A tyrosine on one of the target's helices stood out from a site rich in aromatic rings and bordered by glutamines and glutamates. The target was a putative host cell surface-exposed lipoprotein from Actinomycetes, containing an Ltp-like helix-turn-helix domain.

Target sequence: MADPSVQLTGVVTSIEEHSEPNVHALSGPMVPLEPALTASQRNAVRTAKGYLDYTAFSRQGLIQQLAYEGFSTADATFAVDSITVDWNAQAAKAAKAYLDYSGFSRSGLIGQLEYEGYTPAQAAYGATAAGL

Starting minibinder, 79 residues: MTKEEVFEKAKKILEEEAAKNDDLKEVMEKVIEFIEENIPEDSPDFKEVVLKIYITLIIIAKMKGQFPPGSILEYIKSL

Predicted structure:
């Protein structure tokens, strides 16, 4: 059975450059040497950085925030993972913000941080960094 | 009122409104209206108080399992 998904090869001399991963013949290059960001991905990165400029997020919480705002989960995940973020530092910043707002026991604070998507290690780190 | 008094009253309004209305954009808009009545919009104090209230709203949203509205962040960036 022929597989029409295998098409031709881009700059490769004959067929090899054309086949591929790719469908692609209509859409241009199948395998770029550097990843190109779509407009949606660029907007998702800008939005994620905007949130991080003002307050802390867990990795998963930031992805979910972007999805809530209408970015696909794939674009939100790509955007968040393209930013260099110290997630322990984020947990510490979040923990301090929670304590500035309200009192928490250590276990209560860890529970809140895990609830919003910090890993157990990040939540424990954050609580300790905030002085609990 | 001082900016500190405005913040404390705005925080109380935020907490009361968020307890009875899950539309956090609407809640924040009401609180911004209160702040506008008490601090000129072109004052640095206005942006400072609005930002502190928005950070408080984010905390409340996360404790409620909700999402802070992104349109408010864009508004704050424009100040």
């Amino acid at each position: 059975m022929a597989d029409p998904s295998v098409q031709l090869t881009g700059v490769v001399t004959s067929i090899e450059e054309h086949s591929e991963p790719n469908v692609h013949a209509l859409s241009g290059p199948m395998v770029p040497l550097e990843p190109a960001l779509t407009a949606s991905q660029r907007n998702a990165v800008r939005t994620a950085k905007g949130y991080l400029d003002y307050t802390a997020f867990s990795r998963q919480g930031l992805i979910q925030q972007l999805a809530y705002e209408g970015f696909s989960t794939a674009d939100a995940t790509f955007a968040v993972d393209s930013i260099t973020v110290d997630w322990n530092a984020q947990a510490a910043k979040a923990a301090k913000a929670y304590l500035d707002y309200s009192g928490f026991s250590r276990s209560g604070l860890i529970g809140q941080l895990e609830y919003e998507g910090y890993t157990p290690a990040q939540a424990a780190y954050g609580a300790t960094a905030a002085g609990l | 009122m001082t900016k500190e008094e405005v913040f404390e009253k705005a925080k109380k309004i935020l907490e009361e409104e968020a307890a009875k209305n899950d539309d956090l954009k609407e809640v924040m808009e009401k609180v911004i209206e209160f702040i506008e009545e008490n601090i000129p919009e072109d004052s640095p104090d206005f942006k400072e108080v609005v930002l502190k209230i928005y950070i408080t709203l984010i905390i409340i949203a996360k404790m409620k399992g909700q999402f802070p509205p992104g349109s408010i962040l864009e508004y704050i960036k424009s100040l």

All structures and effects on binding were computed, and none was tested by experiment.

That tyrosine, target Y101, was surrounded by K11 and E15 from binder helix 1 and by T56, I59, I60 and M63 from helix 3. The binder's next loop lay against target Q64, Q65 and Y68, and helix 4 met target Y51 and Y54. Each round made replacements in the best binder so far, the incumbent.

In round 1, the variant with Y54->M and T56->I, both in helix 3, was predicted to bind about as well as the incumbent. Methionine lost the tyrosine's faint contact with target Y51, while isoleucine lay against target Y101 as threonine had. Gains and losses elsewhere may have balanced, and neither replacement was kept.

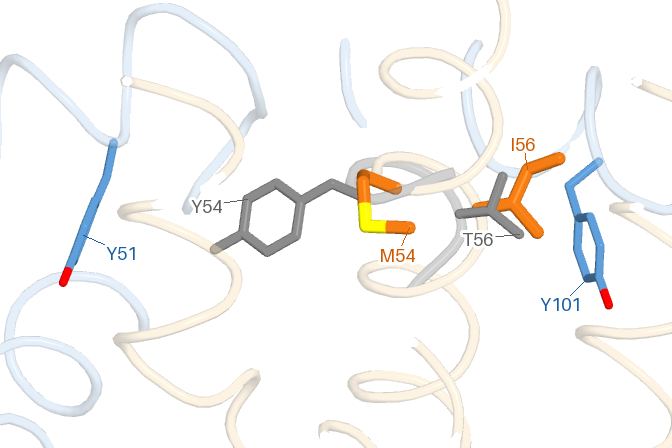
Y54->M and T56->I near target Y51 and Y101, with old side chains gray, new ones orange and target residues blue. Throughout, dashed lines are the polar contacts of just the one model drawn; the text goes by what most predictions agree on, which may be fewer bonds.

With K64->E and L73->K in round 2, the binder likely ranked far below the incumbent. It could not be placed reliably on the target. K64 in helix 3 had only grazed target Y115, whereas L73 in helix 4 had nestled against target Y51 and Y54. Burying a charge among those rings was a plausible cost, though the replacements were not separated.

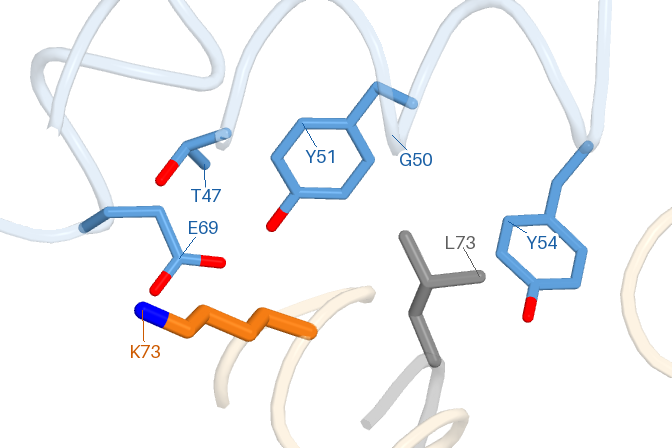
L73->K among target T47, G50, Y51, Y54 and E69.

In round 3, E15->L was predicted to be unfavorable for binding. The helix 1 glutamate had hydrogen-bonded to target Y101. Leucine, whose side chain cannot do so, scarcely reached that residue, and binder K11 lost its contact with it too.

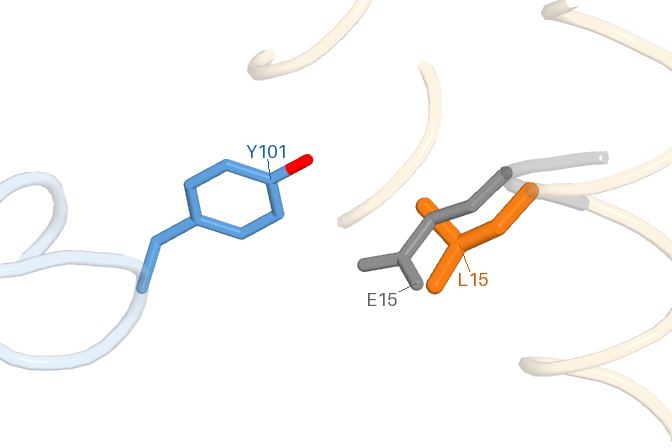
E15->L beside target Y101.

Of the incumbent and the L73->A variant in round 4, the better predicted binder was by far the incumbent. No dependable binding arrangement emerged. Alanine was probably too short to cover target Y51 and Y54 as leucine had, suggesting that this position needed nonpolar bulk.

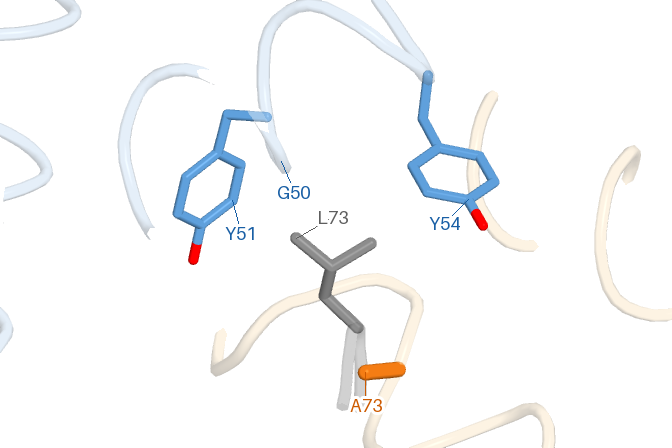
L73->A, laid onto the incumbent's pose, near target G50, Y51 and Y54.

Under I59->L and F67->Y in round 5, the modelled interface became far stronger, and the variant became the incumbent. In helix 3, leucine met target A97, Y98 and Y101, as isoleucine had. In the loop, tyrosine kept the ring's contacts with target Q64, Q65 and Y68, adding a hydrogen bond to Q64 and a backbone hydrogen bond to Y68. Binder Y54, K62 and L73 also gained contacts. The new hydroxyl and a better-fitting leucine could each have contributed.

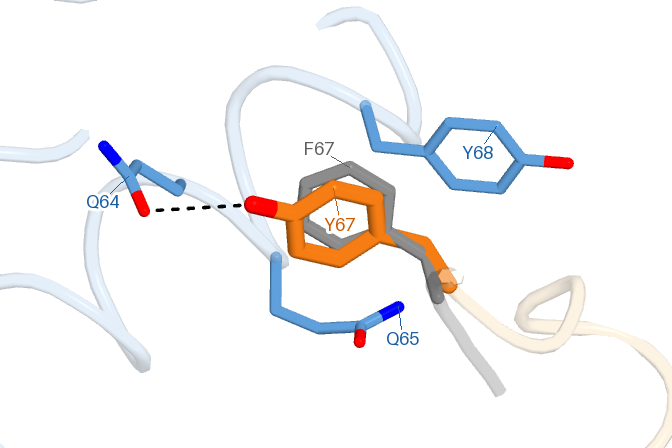
F67->Y against target Q64, Q65 and Y68.

The round 6 variant, with K62->V and K64->V in helix 3, was a far worse predicted binder than the incumbent. Its position on the target was uncertain. K62 had hydrogen-bonded to the backbone of target A56 and lain along target F57 and E116, while K64 hardly touched the target. Losing the reach and amino group of K62 was thus the likelier cause.

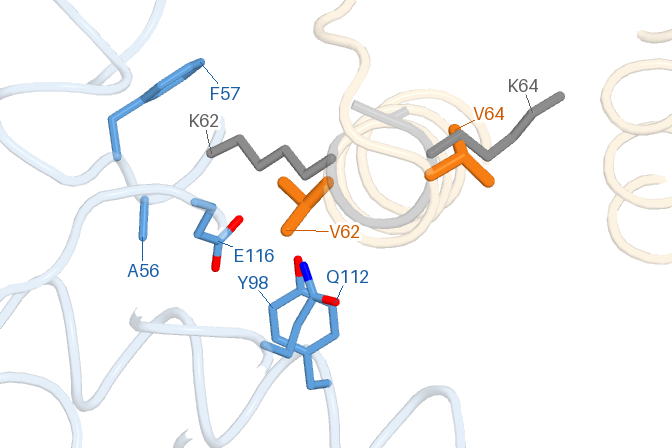
K62->V and K64->V, laid onto the incumbent's pose, near target A56, F57, Y98, Q112 and E116.

With L51->V and G65->Y in round 7, the binder likely fell well below the incumbent. No convincing complex formed in the model. Valine may have shortened the reach of helix 3 toward target Y54, or tyrosine may have strained the loop where glycine had skirted target Y115.

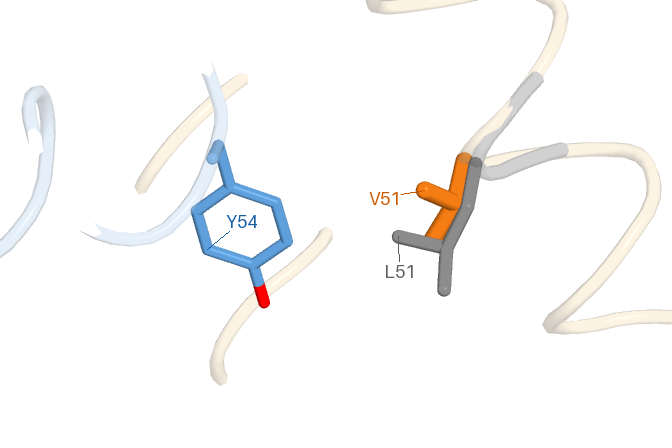
L51->V beside target Y54.

In round 8, Y67->N with P68->S was computed to be highly unfavorable for binding. Asparagine retained only the contact with target Y68. Serine preserved the backbone hydrogen bond to target Q65 and added another bond to it, which apparently could not make up for a loop stripped of its aromatic ring and proline.

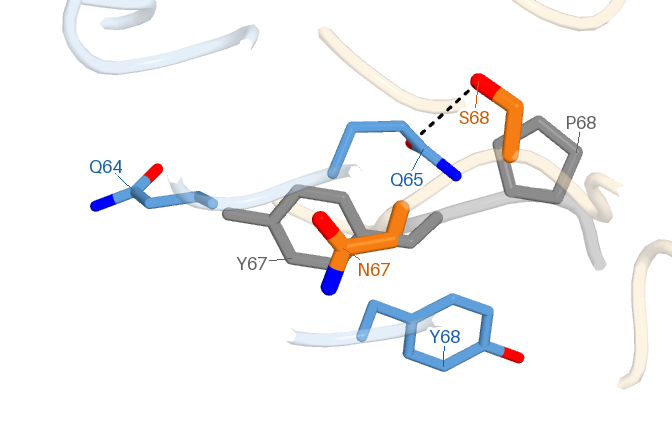
Y67->N and P68->S against target Q64, Q65 and Y68.

Between the incumbent and the P68->Q variant of round 9, the prediction strongly preferred the incumbent. Glutamine made no lasting contact, and the backbone hydrogen bond to target Q65 disappeared. A flexible polar residue may have loosened the loop, outweighing a new salt bridge between binder K62 and target E116.

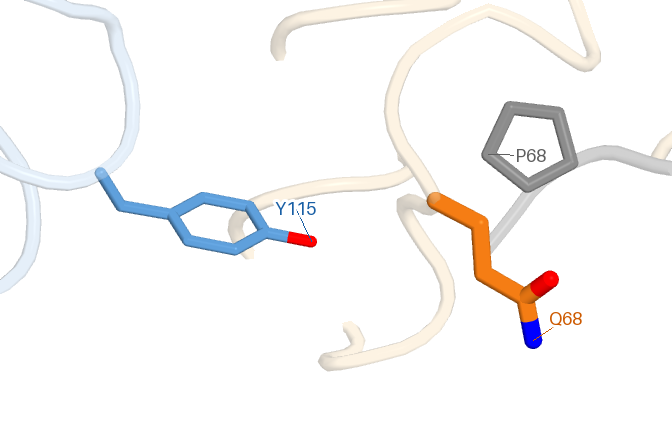
P68->Q, with the old binder laid onto the new pose, near target Y115.

Under K77->Q in round 10, the predicted interface grew stronger, and the replacement was carried forward. Both side chains rested on target Y54 from helix 4, so the contacts did not explain the gain. A neutral amide may have been easier than a charge to shield from water.

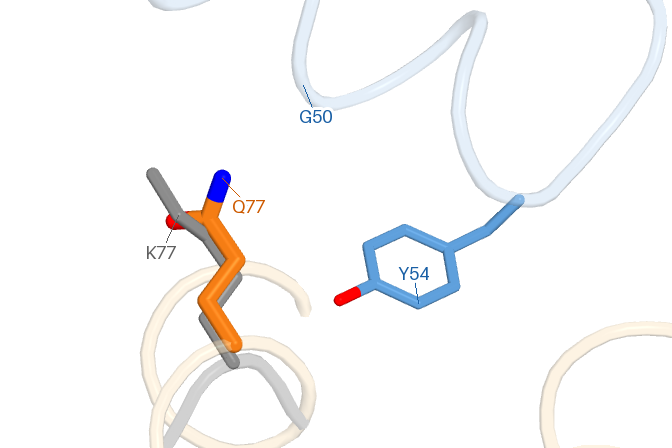
K77->Q near target G50 and Y54.

In round 11, the Y67->P variant was expected to bind far worse than the incumbent. Proline touched target Y68 but gave up target Q64 and Q65, and binder Y54, M63 and L73 each lost a contact. This single replacement supported the inference that a large ring helped seat the loop.

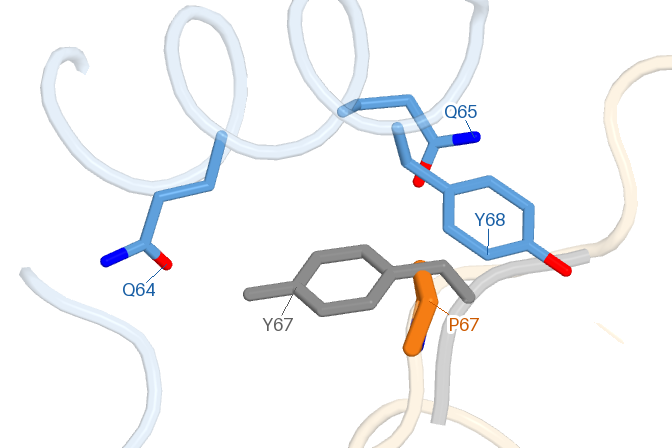
Y67->P against target Q64, Q65 and Y68.

With K62->T in round 12, the binder likely ranked far beneath the incumbent. The model could not settle on a bound position. Threonine is polar but short and uncharged, and presumably could not span target A56, F57 and E116 as lysine had.

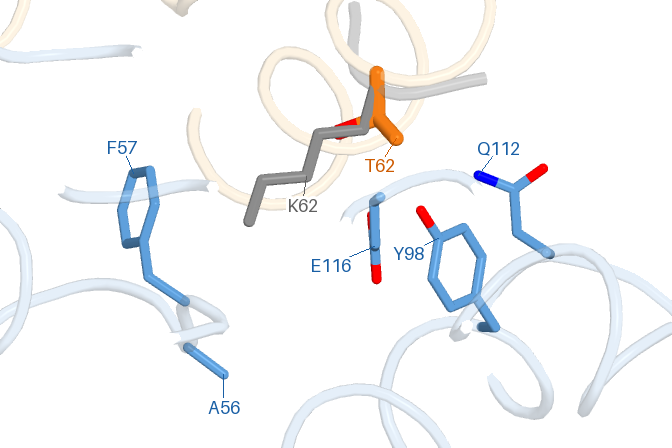
K62->T, laid onto the incumbent's pose, near target A56, F57, Y98, Q112 and E116.

In round 13, L59->F was predicted to be very unfavorable for binding. Leucine had fitted against target A97, Y98 and Y101, but the variant had no trustworthy placement. A hollow that accepted isoleucine and leucine was probably too tight for a rigid ring.

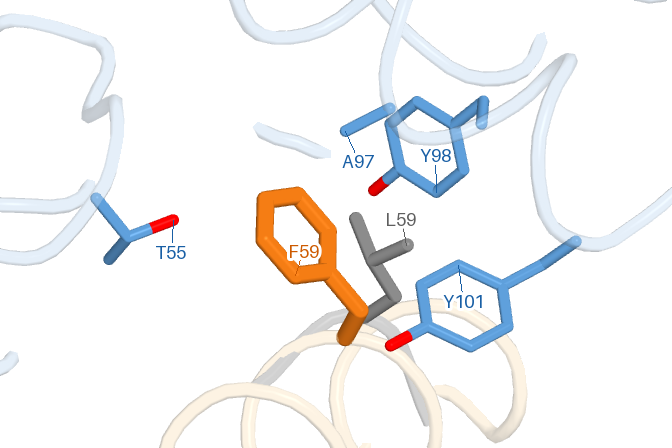
L59->F among target T55, A97, Y98 and Y101.

Of the incumbent and the round 14 variant, carrying K62->H and L73->V, the incumbent was much the better predicted binder. The variant's docking was unresolved. Histidine lacks lysine's reach toward target A56, and valine offers target Y51 and Y54 less surface than leucine, so either could have been responsible.

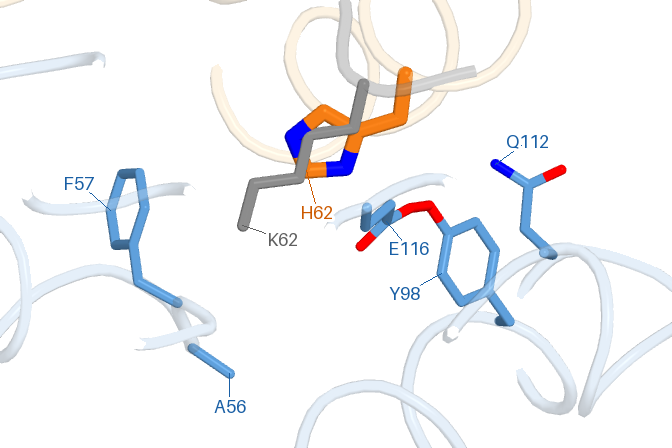
K62->H near target A56, F57, Y98, Q112 and E116.

Under T56->I and P68->I in round 15, the modelled interface strengthened, and both replacements entered the incumbent. Binder I56 stayed against target Y101, while I68 kept the backbone hydrogen bond to target Q65 and added packing against it. Since T56->I had been part of a neutral pair in round 1, the loop contact was a tempting explanation, but neither replacement was tested alone.

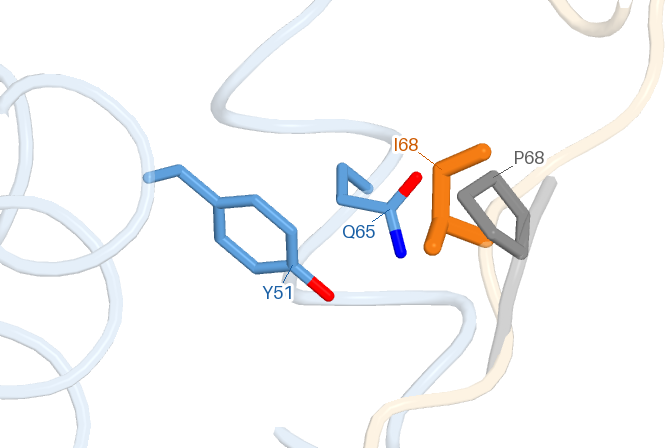
P68->I near target Y51 and Q65.

The I68->V variant of round 16 was about as good a predicted binder as the incumbent, which stayed. Valine held the backbone hydrogen bond to target Q65 but lost the packing. Binder Y67 regained a hydrogen bond to target Q64 that had lapsed, perhaps in compensation.

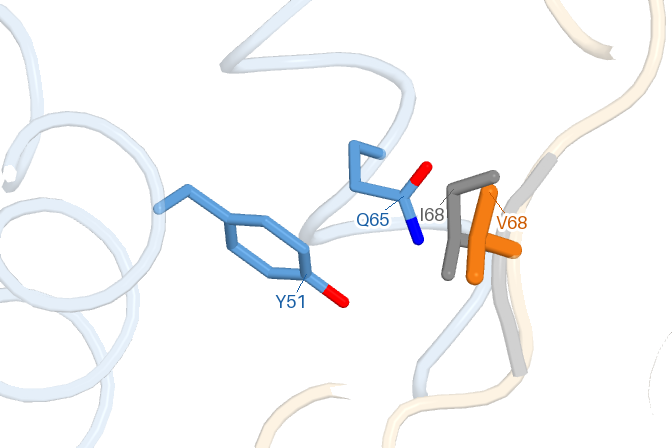
I68->V near target Y51 and Q65.

With Y54->Q in round 17, the binder likely ranked below the incumbent. The binder's tyrosine had covered target Y54 and T55. Glutamine hydrogen-bonded to the former but left the latter, and the binder shifted. Its loop gained backbone hydrogen bonds to target Y51 and E69, while binder L51, I68 and Q77 lost packing, apparently a poor exchange.

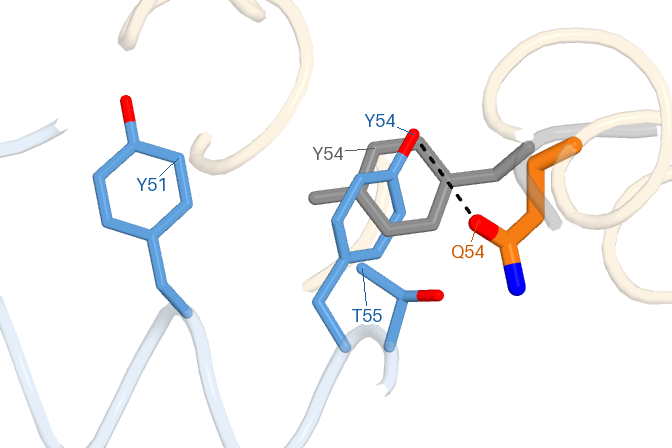
Binder Y54->Q among target Y51, Y54 and T55.

In round 18, I58->V with I68->V was computed to be roughly neutral for binding and was not kept. V58 in helix 3 still touched target T55. V68 traded packing on target Q65 for packing on target Y51, while preserving its backbone hydrogen bond.

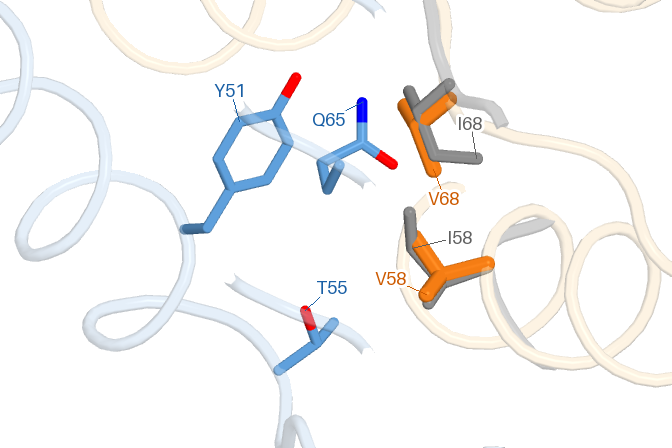
I58->V and I68->V near target Y51, T55 and Q65.

Of the incumbent and the I58->V variant in round 19, neither was clearly the better predicted binder, so the incumbent stayed. Either side chain reached target T55, suggesting that isoleucine's extra carbon contributed little.

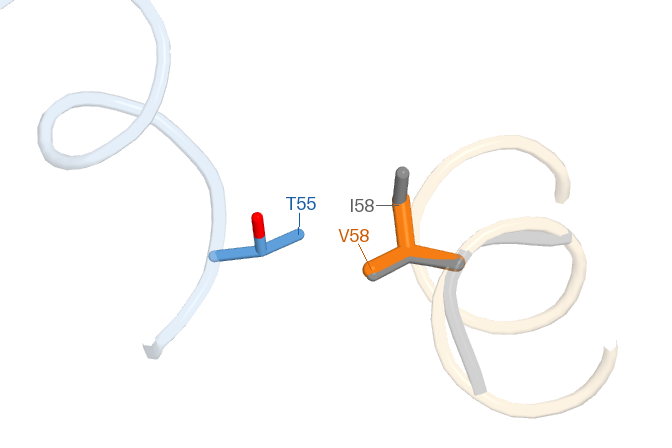
I58->V beside target T55.

The best design overall was that of round 15, which carried T56->I, I59->L, F67->Y, P68->I and K77->Q. It was predicted to bind far better than the start, through a confidently modelled interface.

Final sequence: MTKEEVFEKAKKILEEEAAKNDDLKEVMEKVIEFIEENIPEDSPDFKEVVLKIYIILILIAKMKGQYIPGSILEYIQSL

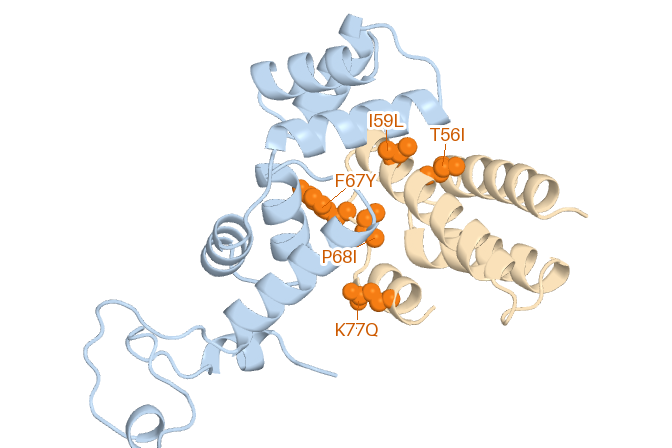
The final complex, with the target pale blue, the binder pale orange and side chains that differ from the start as orange spheres.

The predictions favored a binder that covered the target's tyrosines with closely sized side chains. Leucine suited binder position 59, against target A97, Y98 and Y101, and position 73, against target G50, Y51 and Y54. Tyrosine suited position 67, across target Q64, Q65 and Y68, and outranked glutamine at position 54. The preferred polar residues were lysine at 62, reaching target F57 and E116, glutamate at 15, bonding to target Y101, and glutamine at 77, beside target Y54. Isoleucine or valine served at 58 and 68, with the backbone of the latter bonded to target Q65.

The predictions disfavored a ring at 59, shorter side chains at 62 or 73, loss of the aromatic ring at 67, leucine at 15 and glutamine at 68. They also ran against hydrogen bonds gained at the expense of aromatic packing.